Researcher: The binder covers a patch where a helix runs beside a strand on the target, a DUF4936 family protein from Ideonella, possibly represented here by a single domain.

The target sequence is: MSHESPADAPSPGRLAAEWFIYYQIATADLPQALEAVIGFQQRLQQDWPGLSARVLQRLEASGTAAGRLTLMEIYRFTPRAPASVKARANLDFDTALAEAARDVQPWLQGPRHVESFVPCAS

The starting binder, a nanobody, is: DVQLVESGGGLVQAGGSLRLSCAASGFAVKDHIMYWGRQAPGKGREWVSGIDTDGDEKYYASSVKGRFTISRDNAKNTLYLQMNNLKPEDTALYYCATIIEDAALGGNLILYWGQGTQVTVSS

How do they meet?

Modeller: All the structures and outcomes here are computed predictions, untested by experiment. Numbering runs sequentially along each chain, without an antibody scheme.

On the helix, binder Tyr35 hydrogen-bonds to the backbone of target Thr27 and rests against Pro31. Binder Tyr59 covers Thr27 and Ala28, Trp47 covers Pro31 and Gln32, and Ile99 meets Leu30 and Leu34. Target Glu35 forms a salt bridge with binder Arg45 and touches binder Leu111. Along the strand, the binder's CDR3 loop makes hydrogen bonds through Gly106, Asn108 and Leu109.

Researcher: What does the binder replacement I33V do?

Modeller: Predicted binding is weaker. Ile33, in CDR1, only grazes target Thr27, yet with the shorter valine the binder has no reliable placement. So faint a contact does not explain the result. The starting design stays.

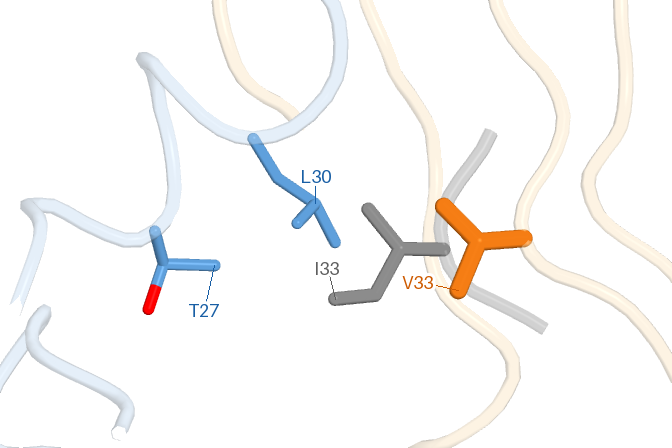
I33V near target Thr27 and Leu30, with the old side chain in gray, the new one in orange and target residues in blue. These views use one predicted model apiece and draw its polar contacts as dashes; the text goes by what most predictions agree on, which may be fewer bonds.

Researcher: And I99V/N108Q, both in CDR3?

Modeller: This pair is predicted to improve binding and becomes the best design so far. Val99 keeps the hydrophobic contacts with target Leu30 and Leu34. Where Asn108 hydrogen-bonds to target Arg54 and the Ala53 backbone, the longer Gln108 lies against Val55 and bonds to its backbone. Binder Ile33 also settles against Thr27. Glutamine's reach may suit the strand, but this candidate cannot separate the two replacements.

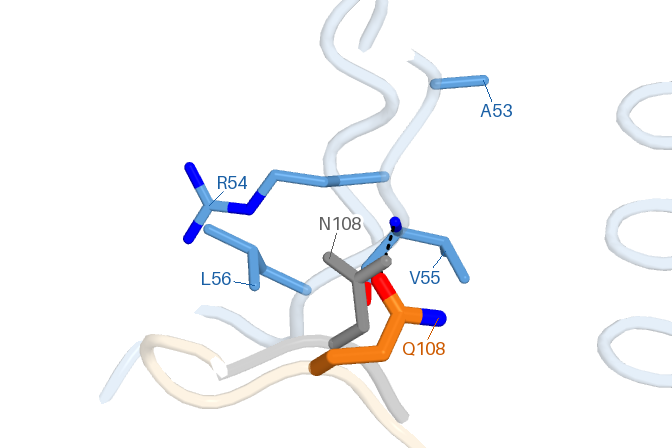
N108Q beside target Ala53, Arg54, Val55 and Leu56.

Researcher: What about adding E101L?

Modeller: It is predicted to impair binding and is dropped. Glu101, in CDR3, brushes target Gln57, whereas leucine finds no lasting partner. One possible cost is leaving a greasy side chain exposed where a charged one is comfortable in water.

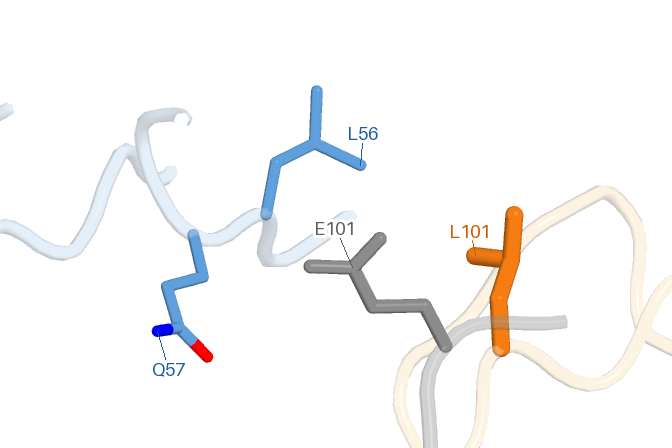
E101L with target Leu56 and Gln57.

Researcher: How does K30S/Q108N fare?

Modeller: Predicted binding is much weaker, so neither is kept. Lys30, in CDR1, has no regular contact with the target, while Gln108 bonds to the target's Val55 backbone. The candidate cannot be placed with confidence. Shortening residue 108 is the more obvious suspect, though Ser30 could also disturb its own loop.

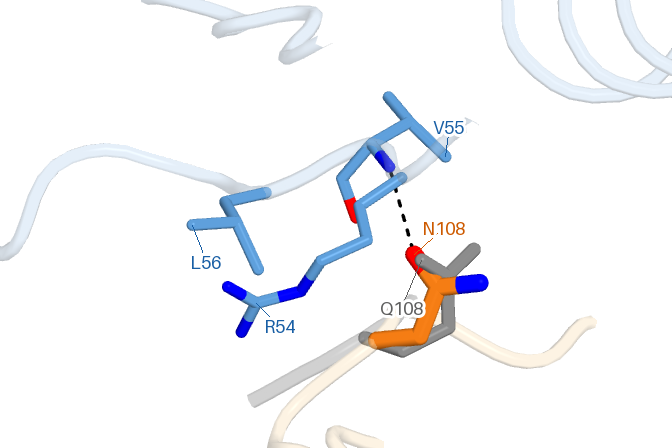
Q108N alongside target Arg54, Val55 and Leu56.

Researcher: What happens with K58T, in CDR2?

Modeller: It is predicted to be tolerated, with binding about the same. Neither lysine nor threonine steadily touches the target, which probably explains why removing the charge matters little. Lys58 stays.

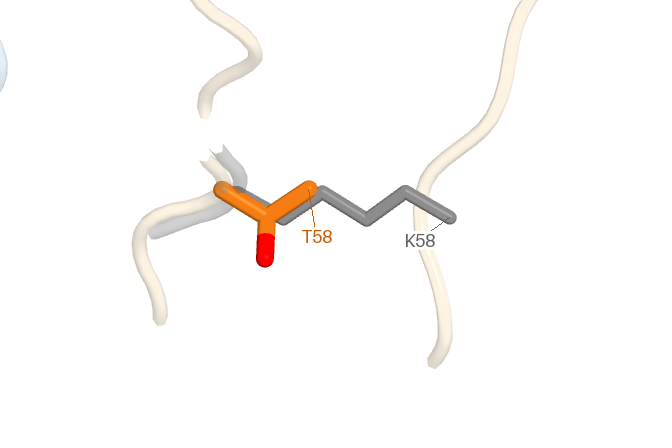
K58T, with no target residue close enough to draw.

Researcher: And G107Y/I110S, in CDR3?

Modeller: The pair is predicted to be damaging and is set aside. Gly107 skims target Val55 and Leu56, and tyrosine adds only a light touch on Gln57. Ser110 grazes Leu34, where Ile110 has no steady contact, and binder Leu105 gains a backbone hydrogen bond to target Arg54. These gains do not explain the decline; altered loop shape or flexibility might.

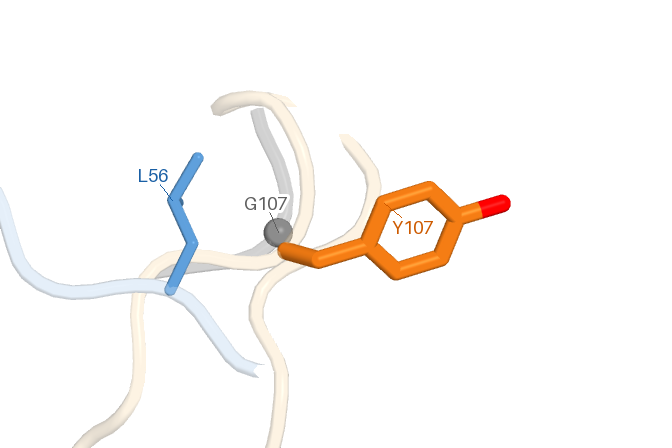
G107Y next to target Leu56.

Researcher: What does I33V/V99I give?

Modeller: Weaker predicted binding than the best design so far, which stands. Val33 loses isoleucine's contact with target Thr27, while Ile99 meets Leu30 and Leu34 just as valine does. Elsewhere, binder Tyr35 loses its hydrogen bond to Thr27, and Gln108 no longer rests against Val55. That suggests a small shift across the interface.

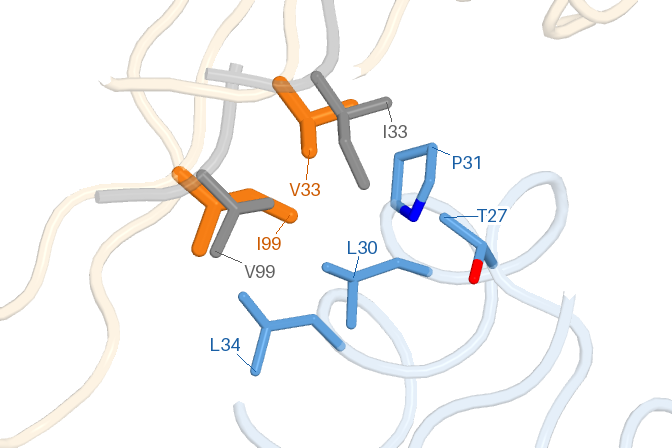
V99I and I33V with target Thr27, Leu30, Pro31 and Leu34.

Researcher: How about Y35T/G107A?

Modeller: It is predicted to impair binding severely and is discarded. Tyr35, in CDR1, bonds to the target's Thr27 backbone and covers Ala28 and Pro31, while Gly107 lies lightly against the strand. With both replaced, no dependable binding arrangement emerges. Threonine probably lacks tyrosine's reach, although alanine could also restrict the CDR3 backbone.

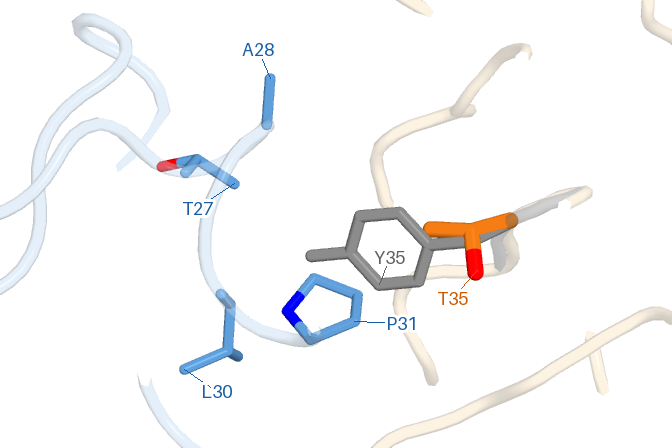
Y35T laid onto the earlier design's pose, with target Thr27, Ala28, Leu30 and Pro31.

Researcher: And V99L/G106V?

Modeller: Predicted binding is far weaker, and neither carries forward. Val99 normally sits against target Leu30 and Leu34, and the Gly106 backbone bonds to Arg54, but this candidate's position is uncertain. Leucine may crowd the helix, or valine may resist a backbone shape that glycine adopts easily.

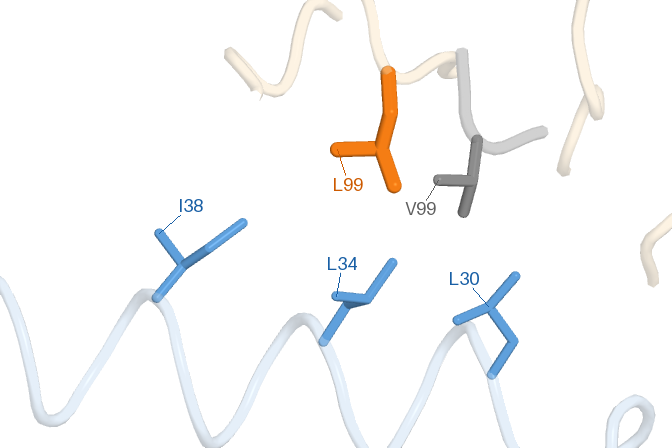
V99L facing target Leu30, Leu34 and Ile38.

Researcher: What does I33V alone do on the best design so far?

Modeller: Here it is predicted to be advantageous, and it is kept. Val33 sits against target Thr27 as isoleucine does, while binder Gln108 loses its packing against Val55, so the contacts do not explain the gain. Context evidently matters, since the same replacement is predicted to harm the starting design. This candidate also differs from the I33V/V99I candidate only at position 99, which favors valine there, at least alongside Val33 and Gln108.

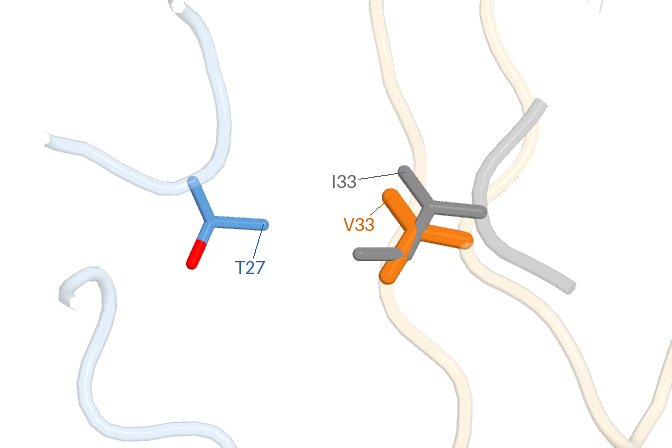
I33V beside target Thr27.

Researcher: What about the charge reversal E57K?

Modeller: Predicted binding is essentially unchanged, and Glu57 stays. This CDR2 position makes no persistent target contact with either side chain, so there appears to be no charge pairing to gain or lose.

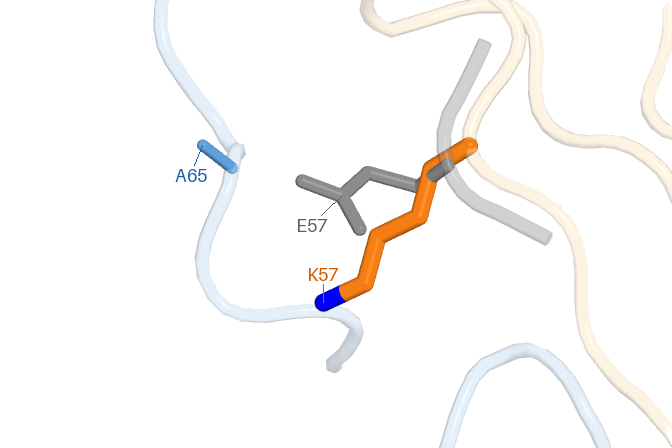
E57K with target Ala65.

Researcher: How does Y59L/L105N compare?

Modeller: It is predicted to be very damaging and is rejected. In CDR2, Tyr59 spans target Thr27 and Ala28, but leucine holds only Ala28, and binder Val33 loses Thr27 too. In CDR3, residue 105 merely brushes Arg54 before and after. The likelier cause is uncovering the start of the helix, which a broad aromatic ring can shield.

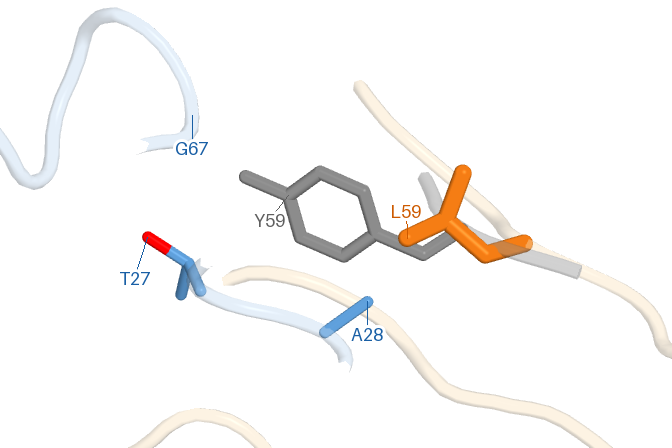
Y59L near target Thr27, Ala28 and Gly67.

Researcher: And D52M/L105N?

Modeller: This pair is predicted to be tolerated, with no clear gain, so it is not adopted. In CDR2, Met52 presses against target Thr27, which aspartate only grazes, while binder Tyr59 gives up that contact. Asn105 again brushes Arg54. One Thr27 contact may simply substitute for another. The result also points toward Y59L as the previous candidate's problem, unless Met52 masks a cost of Asn105.

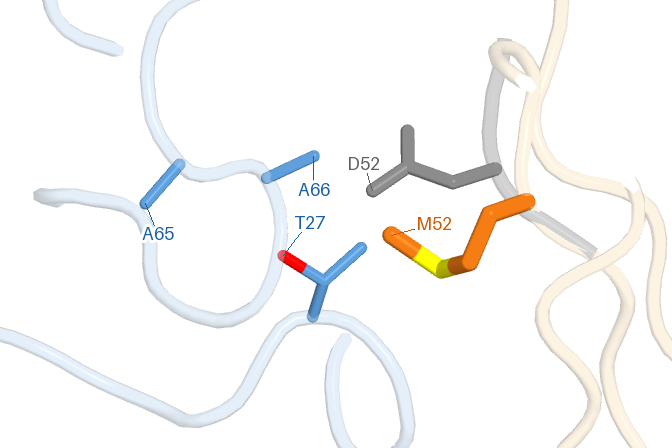
D52M with target Thr27, Ala65 and Ala66.

Researcher: What comes of G106Y/L109K?

Modeller: Much weaker predicted binding, so both are dropped. Gly106 bonds through its backbone to target Arg54. Leu109 pairs backbone to backbone with Val55 and nestles among Leu34, Leu56 and Gln57. The candidate has no convincing fit to the target. Burying lysine's charge in that largely hydrophobic site is probably costly, and tyrosine may distort the loop as well.

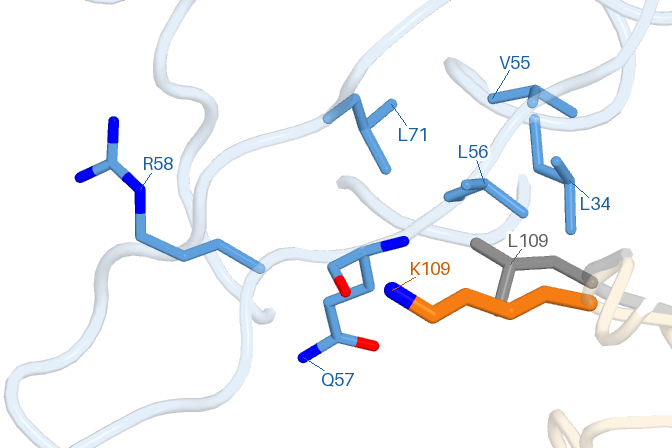
L109K laid onto the earlier design's pose, among target Leu34, Val55, Leu56, Gln57, Arg58 and Leu71.

Researcher: What about E101P/I110V?

Modeller: Predicted binding is stronger, making this the best design so far. Neither Glu101 nor Ile110 steadily contacts the target at this stage. Pro101 does not either, and Val110 only skims Leu34, so direct contacts explain little. Proline restricts the backbone and might hold CDR3 in a suitable shape, but either replacement could be responsible.

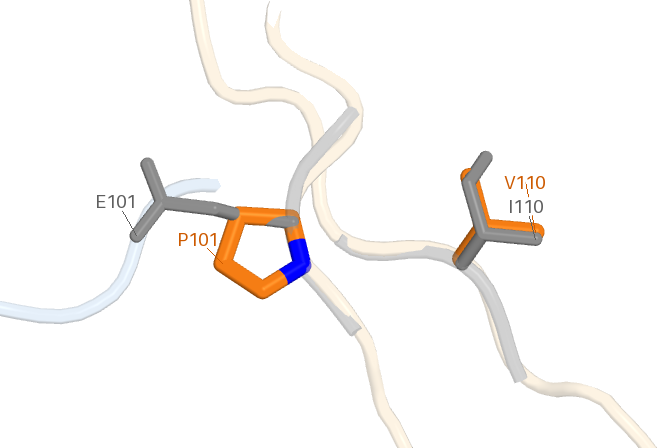
I110V and E101P, with no target residue near enough to draw.

Researcher: And L105V/L111P, in the same loop?

Modeller: They are predicted to impair binding greatly and are not kept. Leu105 lightly touches target Arg54 and Leu111 lies against Glu35; after the replacements, the binder cannot be reliably positioned. Proline has less reach than leucine and no backbone NH, so it may disrupt the end of CDR3, though Val105 could contribute.

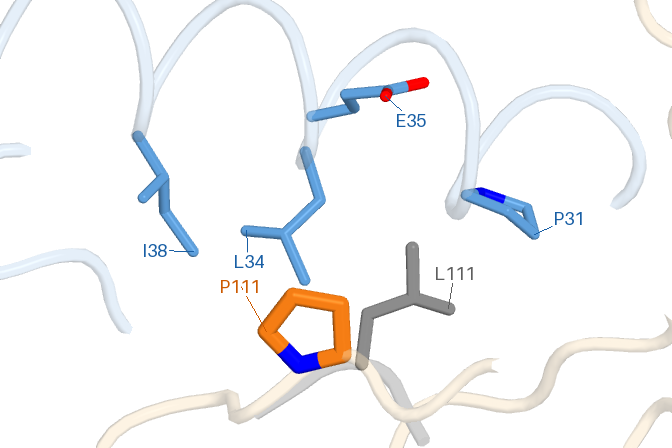
L111P near target Pro31, Leu34, Glu35 and Ile38.

Researcher: How does Y59A/L111I do?

Modeller: Predicted binding is far weaker, and the pair is discarded. Ile111 keeps leucine's contact with target Glu35 and adds Leu34 and Ile38. However, Ala59 only grazes Ala28, where tyrosine covers both it and Thr27, and binder Trp47 loses a hydrogen bond to Glu35. Losing the ring plausibly outweighs the added contacts, but isoleucine may itself unsettle the fit around Glu35.

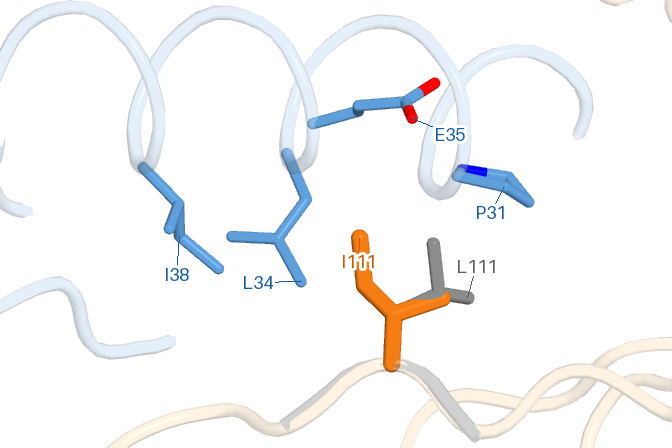
L111I with target Pro31, Leu34, Glu35 and Ile38.

Researcher: What does K30R do?

Modeller: It is predicted to be tolerated, leaving binding much as it is. Both side chains are positively charged and neither engages the target consistently from this CDR1 position. Lys30 stays.

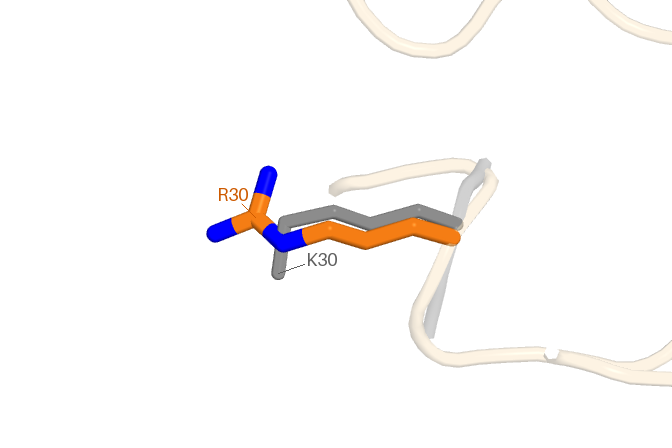
K30R, with no target residue within drawing range.

Researcher: Which design is best overall?

Modeller: The one carrying I33V/I99V/E101P/N108Q/I110V. Its predicted binding is far stronger than the starting design's, and its interface is modelled with confidence.

Its sequence is: DVQLVESGGGLVQAGGSLRLSCAASGFAVKDHVMYWGRQAPGKGREWVSGIDTDGDEKYYASSVKGRFTISRDNAKNTLYLQMNNLKPEDTALYYCATVIPDAALGGQLVLYWGQGTQVTVSS

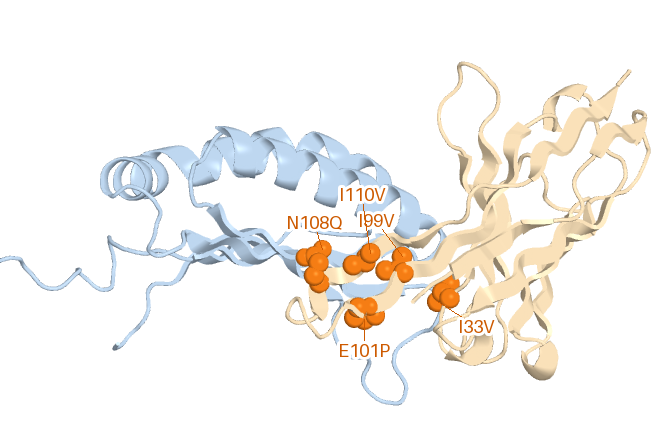
The whole final complex, with the target in pale blue, the binder in pale orange and side chains that differ from the start as orange spheres.

Researcher: So what does this target want from a binder?

Modeller: On the helix, the predictions favor aromatic cover from binder Tyr35, Trp47 and Tyr59 over target Thr27, Ala28, Pro31 and Gln32. They favor a compact valine at binder position 99 against target Leu30 and Leu34, and valine at 33 once Val99 and Gln108 are present. Target Glu35 is met by a positive charge from Arg45, a hydrogen bond from Trp47 and the side chain of Leu111.

On the strand, they favor hydrogen bonds involving the backbone: binder Gly106 to target Arg54, and both Gln108 and Leu109 to Val55. Hydrophobic Leu109 also bridges strand and helix. Pro101 and Val110 are favored as a pair, perhaps through loop shape, while the single replacements at noncontacting positions 30, 57 and 58 change little.

The predictions argue against shrinking Tyr35 or Tyr59, enlarging Gly106 or Gly107, and putting leucine at 101, a charge at 109 or proline at 111. Apart from Leu101, those warnings come from paired replacements, so individual blame remains an inference. Above all, they favor preserving the aromatic cover and the strand pairing over simply adding contacts.